A methionine on a loop of the target lay at the centre of this binding site, with a phenylalanine and a leucine on either side of it and a second, proline-containing loop nearby. The target was a PrcB C-terminal domain-containing protein from Naegleria, possibly just one domain of it, and the starting design was a helical minibinder of 71 residues. Every structure and binding outcome described here came from computation, and none from experiment.

Target sequence: MSSSNTTTTTSTPSSDQSKTEIEFEVVQTGIYGQKDFRDAILLQSAKDCPSVGIKKEVETHTSFDNHVLIYVSSGNKPTGGYSCVIKKVQFDPEKNTLIIHAKDAEPKDSFATMALTVPFSVIRIKRLDKPYEKVKVRWLTKKKSKEEQ

Starting binder sequence: QEIEEIPKKIYNLLKYMLKKVKSKKFKKEVKQQLKDFEEIMKNRNKFTKYQFKLLYKYIRKLYKKIKKKNQ

The predicted pose of the binder on its target:
Amino acid sequence: MSSSNTTTTTSTPSSDQSKTEIEFEVVQTGIYGQKDFRDAILLQSAKDCPSVGIKKEVETHTSFDNHVLIYVSSGNKPTGGYSCVIKKVQFDPEKNTLIIHAKDAEPKDSFATMALTVPFSVIRIKRLDKPYEKVKVRWLTKKKSKEEQ
Amino acid sequence: QEIEEIPKKIYNLLKYMLKKVKSKKFKKEVKQQLKDFEEIMKNRNKFTKYQFKLLYKYIRKLYKKIKKKNQ
Repeated sequence: MSSSNTTTTTSTPSSDQSKTEIEFEVVQTGIYGQKDFRDAILLQSAKDCPSVGIKKEVETHTSFDNHVLIYVSSGNKPTGGYSCVIKKVQFDPEKNTLIIHAKDAEPKDSFATMALTVPFSVIRIKRLDKPYEKVKVRWLTKKKSKEEQ
Repeated sequence: QEIEEIPKKIYNLLKYMLKKVKSKKFKKEVKQQLKDFEEIMKNRNKFTKYQFKLLYKYIRKLYKKIKKKNQ
């Protein structure tokens, strides 16, 4: 009676486990953001909310013990019709960083009202157990997608 | 030196577009862009040079688009 084979040694495929997708809720949008740099601002308490013009309803319905807000600005635009669209939120545990994937949605009309606007979105996410020290925005572009083909 | 202010360049380009565009539809839109610019100028001190450069870049792109589709 020959000895039975031991289990196959097929190892799990190596994968770089680096980022976790975070569920988010869009709680406010607009085109007259109070901070006009093309960036994101982490809001960890109610006292931070006035600096970026969070609506009273959003502030009062946010428990900062369990949640945070993130204000995301597209920066200055020359017309109406733009919007700041949040596509994905990730946490990078190696860099202790929230990564916000965002897109400038462009006007659909051939002509838009000329107006200096600052499109923005405010999202709400559950507070993570690990502190995150940085928020980073990645802007998705159509030009890069076309070049990949 | 004769350095034209960016708001003046925007205004002059819009007026020039109004003369050059043949389509009734596009003329109406250029007139609206002029009205929108005049509204912005009511509060010009609230806006930066960068913001006016952004407006100028937009209008130049708009003219190229209209010129390509001129009807």

In the starting model, the binder's second and third helices faced these loops. Binder residues D36, F37, I40, L55, Y58 and I59 surrounded target M114, while F26, E29, L62 and I66 gathered around target F111. Binder F47, Y50, Q51 and L54 covered the region formed by target N76, K77, P78 and L116. Each mutant was made from the running best, initially the starting design, and compared with it.

## Mutant 1: I40→E

The mutation I40→E, in the binder's second helix, was expected to hurt badly, and it was not kept. The isoleucine had rested against target M114, one nonpolar side chain on another. With glutamate there, the binder could no longer be placed on the target with confidence. A likely reason is that a carboxylate is costly to shield from water, and a methionine side chain offers no charge or hydrogen-bond donor in return.

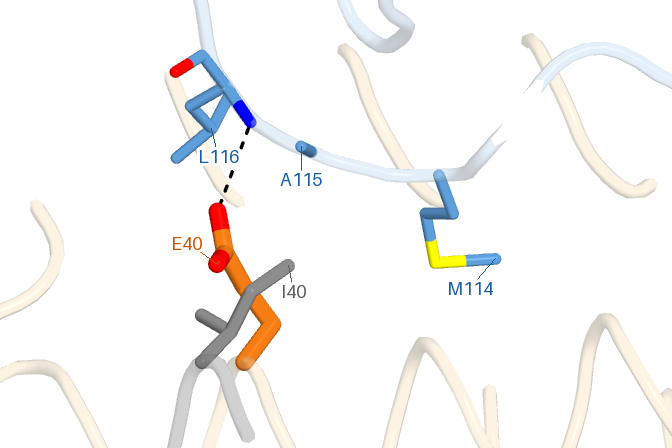
Binder I40→E beside target M114, A115 and L116, with the old side chain in gray, the new one in orange and the target's residues in blue. Only one of the repeated predictions is pictured each time, with dashes for its possible hydrogen bonds; some don't hold up in repeat predictions, and the text doesn't count them.

## Mutant 2: D36→F, I40→N, Q51→T

This mutant combined D36→F and I40→N in the second helix with Q51→T in the third, and came out far behind in the prediction. Binder D36 had touched target T113 and M114 and hydrogen-bonded to the M114 backbone. Phenylalanine lay against M114 and A115, but its side chain could not supply that bond. Binder N40 only grazed target L116, and T51 met target P78 where glutamine had bonded to N76 and touched L116.

The binder also shifted. Its Y50 gained hydrogen bonds to target R38 and K77, and its K46 reached L116, while binder F37, L54 and L55 lost touch with target M114, N76 and L116, respectively. The new contacts apparently did not compensate, though no single mutation could be blamed. The starting design remained the running best.

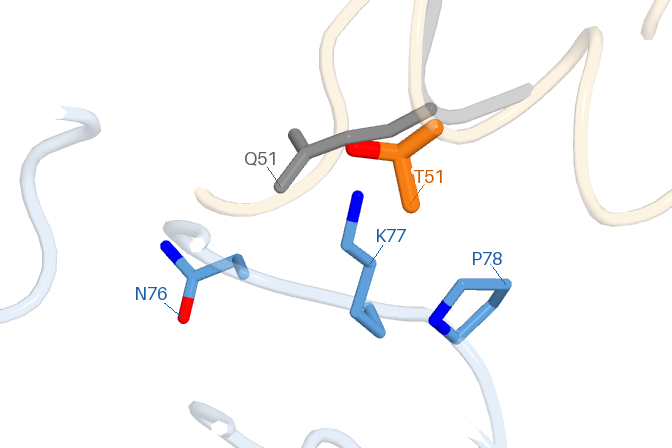
Binder Q51→T near target N76, K77 and P78, with the old binder laid onto the new pose.

## Mutant 3: E29→F, F37→L, I66→V

Together, E29→F, F37→L and I66→V were expected to hurt, so none was carried forward. Binder F29 kept the glutamate's contact with target F111 and added A112. The two smaller replacements, however, hardly reached their old partners: L37 only brushed target M114, and V66 did the same at F111. Binder Q33 moved its hydrogen bond from the backbone of target A112 to that of M114, and binder D36 lost its own bond there. Thinner packing around the two hydrophobic target residues may have outweighed anything the new ring added.

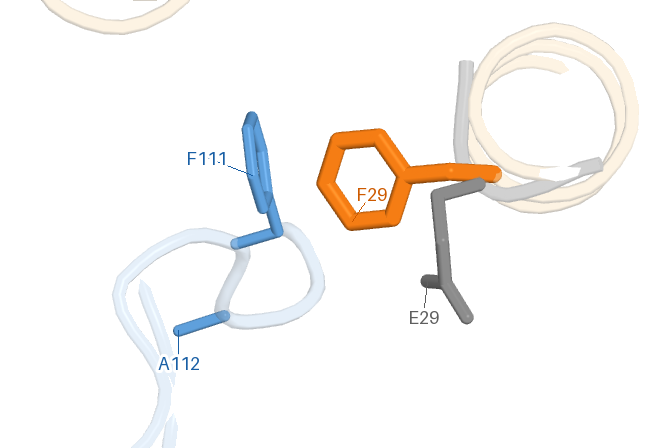
Binder E29→F next to target F111 and A112.

## Mutant 4: Q33→W, Q51→I, L54→E

With Q33→W, Q51→I and L54→E, the design fell far behind in the prediction and was set aside. Binder Q33 had hydrogen-bonded to the backbone of target A112, Q51 had bonded to target N76, and L54 had lain along target N76, K77 and P78. No reliable arrangement emerged for the mutant, so its contacts could not be read. Any of the three could have contributed: tryptophan is much bulkier than glutamine, an isoleucine side chain cannot hydrogen-bond, and glutamate put a charge where leucine had packed.

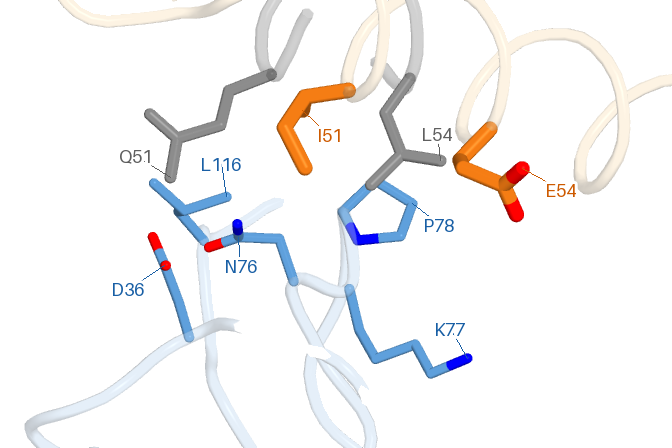
Binder Q51→I and L54→E, shown with the target's D36, N76, K77, P78 and L116.

## Mutant 5: L54→A

On its own, L54→A in the third helix was expected to hurt severely, and the leucine stayed. Trimming the side chain to a methyl group removed the atoms that had reached toward target N76, K77 and P78, and the modelled complex became uncertain. Alanine suits helices and adds no charge, so lost nonpolar bulk was the likeliest cause. That bulk may have served the interface, the binder's own fold, or both.

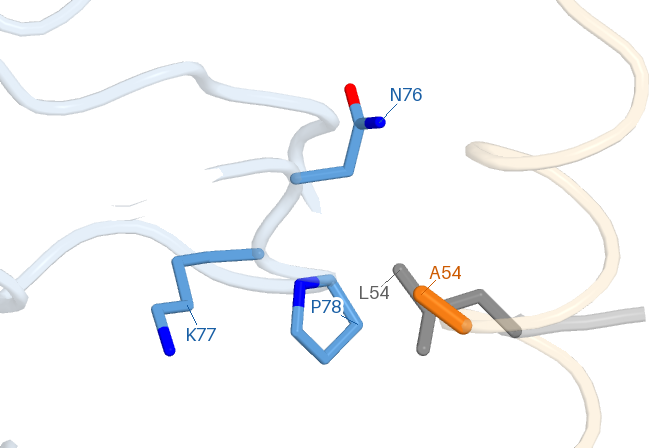
Binder L54→A alongside target N76, K77 and P78.

## Mutant 6: F37→Q, Y50→S, K65→L

The combination of F37→Q, Y50→S and K65→L came out far behind the running best in the prediction and was dropped. Beforehand, binder F37 had leaned on target M114, Y50 had met target N76, and K65 had just skimmed target S110. Afterwards the binder had no well-defined position. Replacing an aromatic neighbour of M114 with a polar amide was a plausible cause, echoing the result at position 40, but its effect could not be separated from the other two.

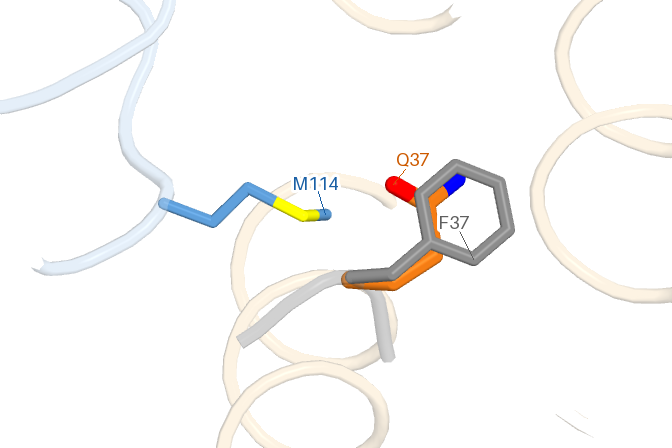
Binder F37→Q beside target M114.

## Mutant 7: F26→M

The mutation F26→M in the second helix left the prediction about level, and the running best did not change. The binder's phenylalanine had sat against target F111, whereas the methionine made no consistent contact with the target. Elsewhere, binder Y58 gained a hydrogen bond to the backbone of target S110, and binder L62 settled against the same serine. Either these gains offset the loss, or the contact between the two rings had contributed little.

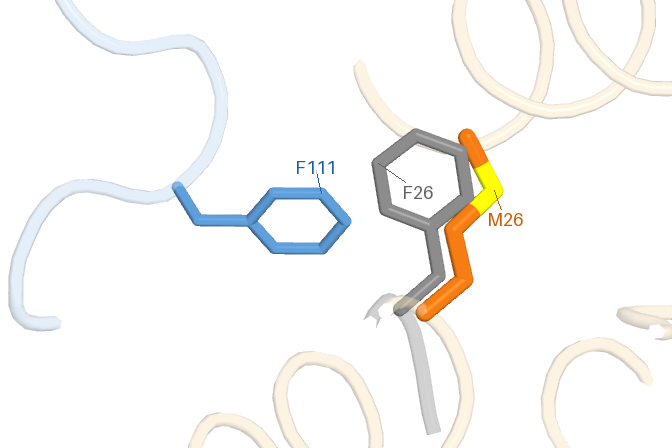
Binder F26→M near target F111.

## Mutant 8: Q32→E

The mutation Q32→E, also in the second helix, came out ahead in the prediction and gave a new running best. Neither the glutamine nor the glutamate held a lasting contact with the target. Binder L62 gained contact with target S110, while binder L54 drew away from target K77 and P78 and stayed on N76. These small shifts did not explain the gain. An added negative charge might have steadied this lysine-rich binder, but that remained conjecture.

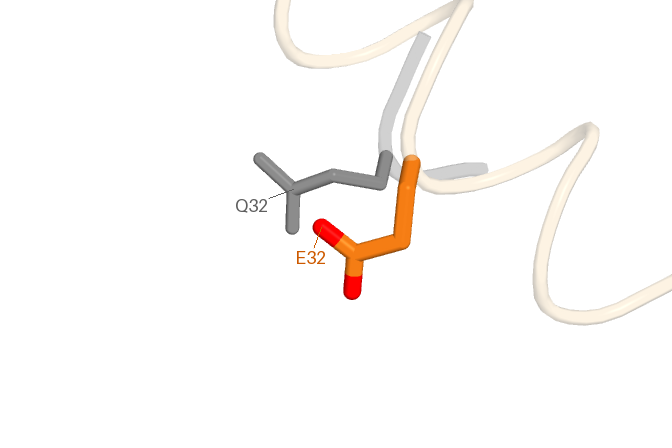
Binder Q32→E, with no target residue close enough to be drawn.

## Mutant 9: I10→T

In the first helix, I10→T was expected neither to help nor to hurt, and it was not adopted. Position 10 stayed clear of the target with either residue. The interface was built mainly from the other two helices, which probably explains why a smaller, more polar side chain here made so little difference.

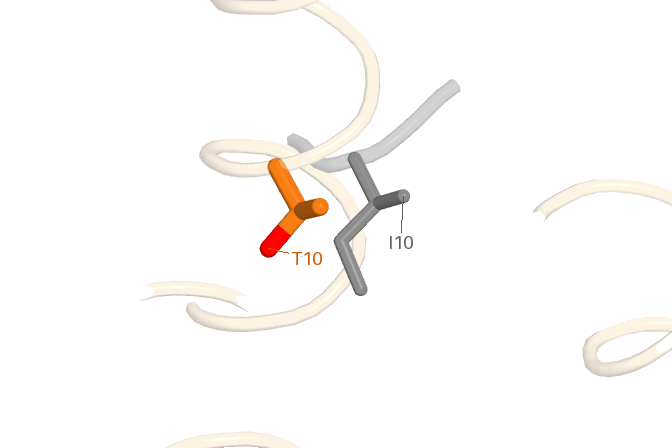
Binder I10→T, too far from the target for any of its residues to appear.

## Mutant 10: K25→R

The prediction for K25→R, in the second helix, was roughly even with the running best, so the lysine remained. Neither side chain engaged the target steadily, and the swap preserved the positive charge. Binder L62 lost its contact with target S110 at no evident cost, which suggested that this contact had not been the main source of the gain from Q32→E.

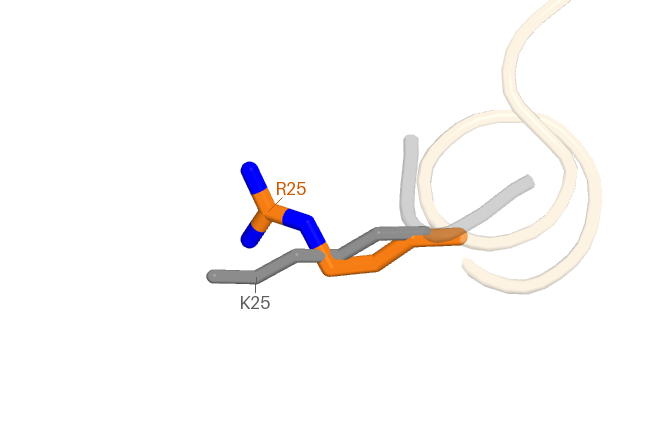
Binder K25→R, with no target residue within drawing range.

## Mutant 11: E29→S, L54→V, L55→T

Making E29→S, L54→V and L55→T at once was expected to hurt greatly, and the mutant was discarded. In the running best, binder E29 touched target F111, L54 touched N76, and L55 spanned both target loops by contacting P78, M114 and L116. The mutant yielded no trustworthy model of the complex. Valine and threonine are shorter than leucine and branch close to the backbone, which makes them less favorable in a helix. Lost reach and a less stable third helix were both plausible, although the share of each mutation was unknown.

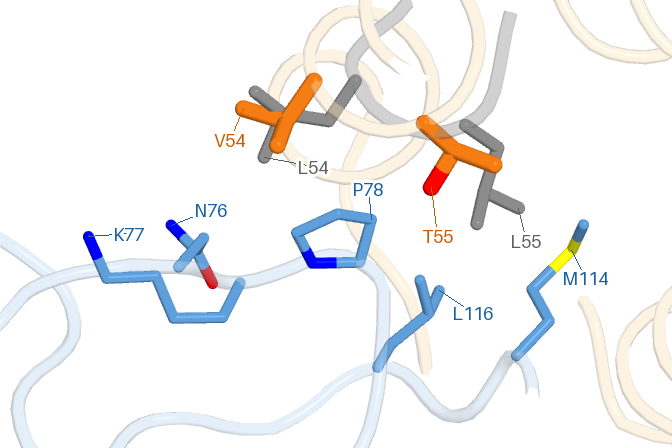
Binder L55→T and L54→V, shown with target N76, K77, P78, M114 and L116.

## Mutant 12: Q33→N, F47→V

The pair Q33→N and F47→V was expected to help, and both mutations entered the running best. Asparagine, one carbon shorter than glutamine, kept the hydrogen bond to the backbone of target A112 and also came to rest against M114. In the binder loop between the second and third helices, valine maintained the contact that phenylalanine had made with target L116. Each position thus kept its role with a smaller side chain. A closer fit may have resulted, but neither mutation was tested alone.

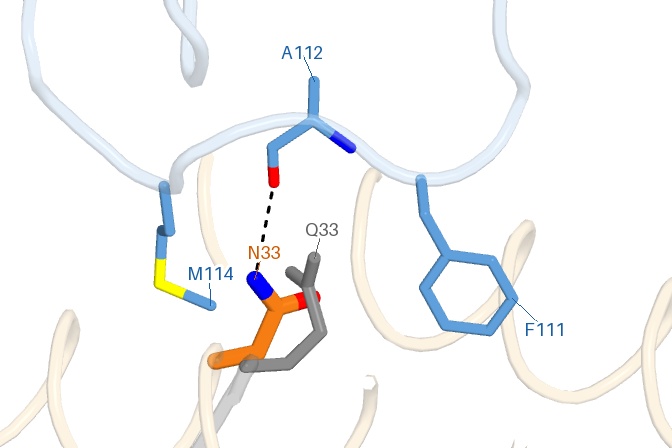
Binder Q33→N near target F111, A112 and M114.

## Mutant 13: D36→A

With D36→A, the design came out neither ahead nor behind in the prediction, and the aspartate was retained. Alanine still touched target M114, but gave up the contact with T113 and the hydrogen bond to the M114 backbone. Binder N33 picked up both interactions, while it and binder Y58 ceased to pack against M114. This handover may be why the mutation was tolerated, since the target backbone still had a polar partner, one helical turn away.

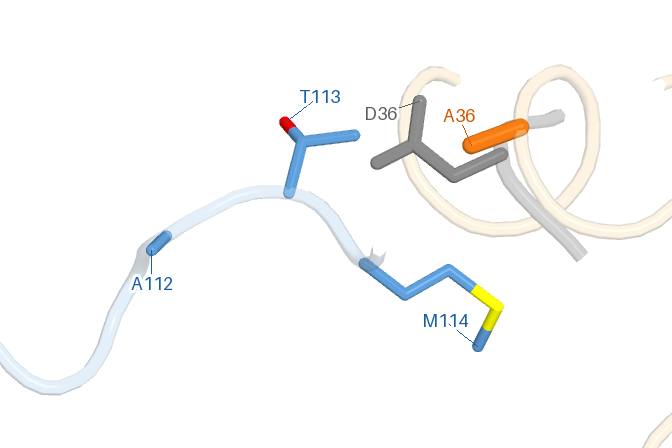
Binder D36→A beside target A112, T113 and M114.

## Mutant 14: F26→M

Tried on the updated running best, F26→M made no appreciable difference to the prediction and was not taken up. This time the methionine faintly contacted target F111, where phenylalanine had packed against it. As in mutant 7, an aromatic ring at binder position 26 appeared dispensable, perhaps because other binder side chains also bordered F111.

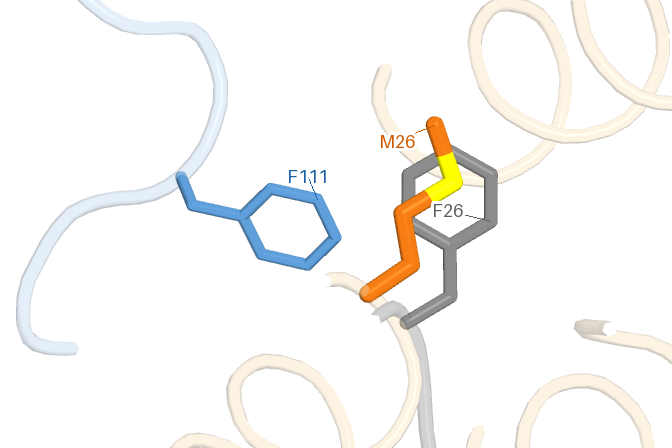
Binder F26→M, shown with target F111.

## Mutant 15: F26→M, Y63→N, K69→A

Here F26→M was joined by Y63→N and K69→A in the third helix, and the mutant came out ahead in the prediction. All three were carried forward. Binder M26 now sat against target F111, as phenylalanine had, while positions 63 and 69 had no persistent target contact before or after. Because F26→M alone had been neutral on the same running best, the gain presumably required one or both of the other mutations, with or without the methionine. The contacts did not reveal how.

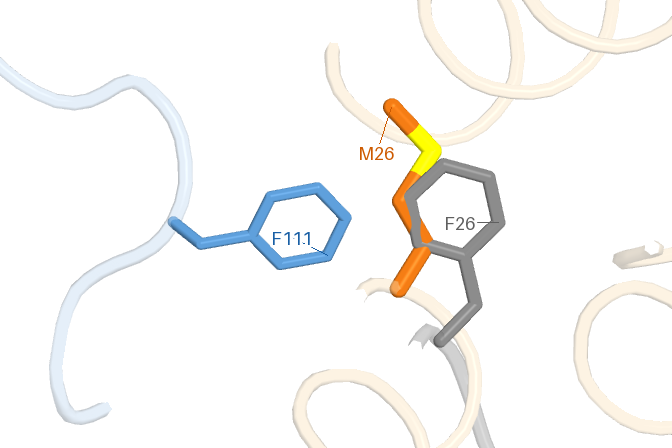
Binder F26→M, one of this mutant's three mutations, next to target F111.

## Mutant 16: E38→L

The mutation E38→L in the second helix was expected to have little effect, and the running best stood. It exchanged a charged side chain for a hydrophobic one, but neither formed a stable contact with the target. Neighbours in a helix point in different directions, so being next to binder F37 evidently did not bring the leucine onto target M114.

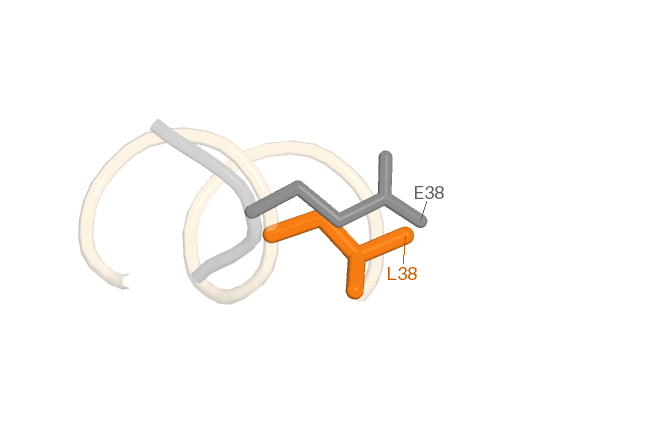
Binder E38→L, with no target residue near enough to show.

## Mutant 17: K25→R, K53→Q

Combining K25→R with K53→Q produced a near tie in the prediction, and neither was kept. Binder R25 came just within reach of target D109, whereas the lysine had made no regular target contact. Their charges are complementary, but so slight an encounter seemed to add little. Position 53, in the third helix, stayed off the target with either residue.

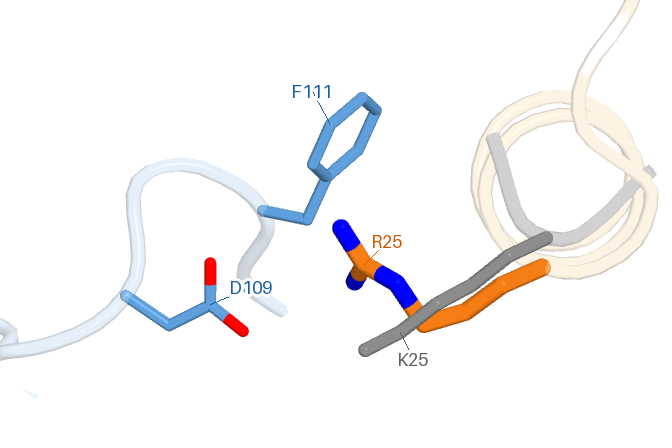
Binder K25→R near target D109 and F111.

## The final design and what the predictions favored

The overall best was mutant 15, which carried F26→M, Q32→E, Q33→N, F47→V, Y63→N and K69→A. It came out far ahead of the starting design in the prediction, with a confidently modelled interface.

Final binder sequence: QEIEEIPKKIYNLLKYMLKKVKSKKMKKEVKENLKDFEEIMKNRNKVTKYQFKLLYKYIRKLNKKIKKANQ

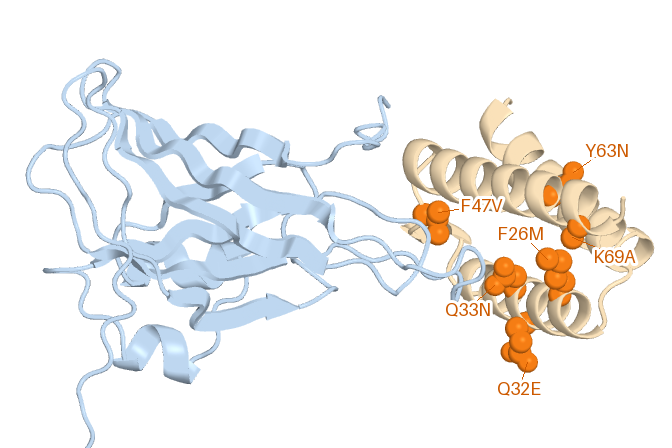
The whole final complex, with the target in pale blue, the binder in pale orange and the side chains that differ from the start as orange spheres.

The predictions favored a largely hydrophobic surround for target M114, supplied by binder F37, I40, L55, Y58 and I59, together with a leucine at binder position 54 against target N76. The evidence was most direct for I40 and L54, where single mutations were very costly. Binder L55 and Y58 also reached target P78, linking the two loops. Target F111 lay among binder M26, E29, V30, L62 and I66, and position 26 accepted either methionine or phenylalanine. At binder position 47, valine sufficed to meet target L116.

Polar groups belonged where the loops offered hydrogen bonds. Binder N33 bonded to the backbone of target A112, D36 to that of M114, and Y58 to those of S110 and A112, while binder Q51 bonded to target N76 and K65 to S110. Alanine could replace D36 in a model where N33 took over its bond.

The changes to avoid were a negative charge at binder position 40 and a very small side chain at 54. Smaller or more polar residues at 37 and 55, and the loss of Q51, were also suspect, though tried only in combinations. Mutations away from the interface were mostly neutral and occasionally expected to help. Above all, the predictions favored keeping full-sized nonpolar side chains against the two target loops, with hydrogen-bonding partners around them.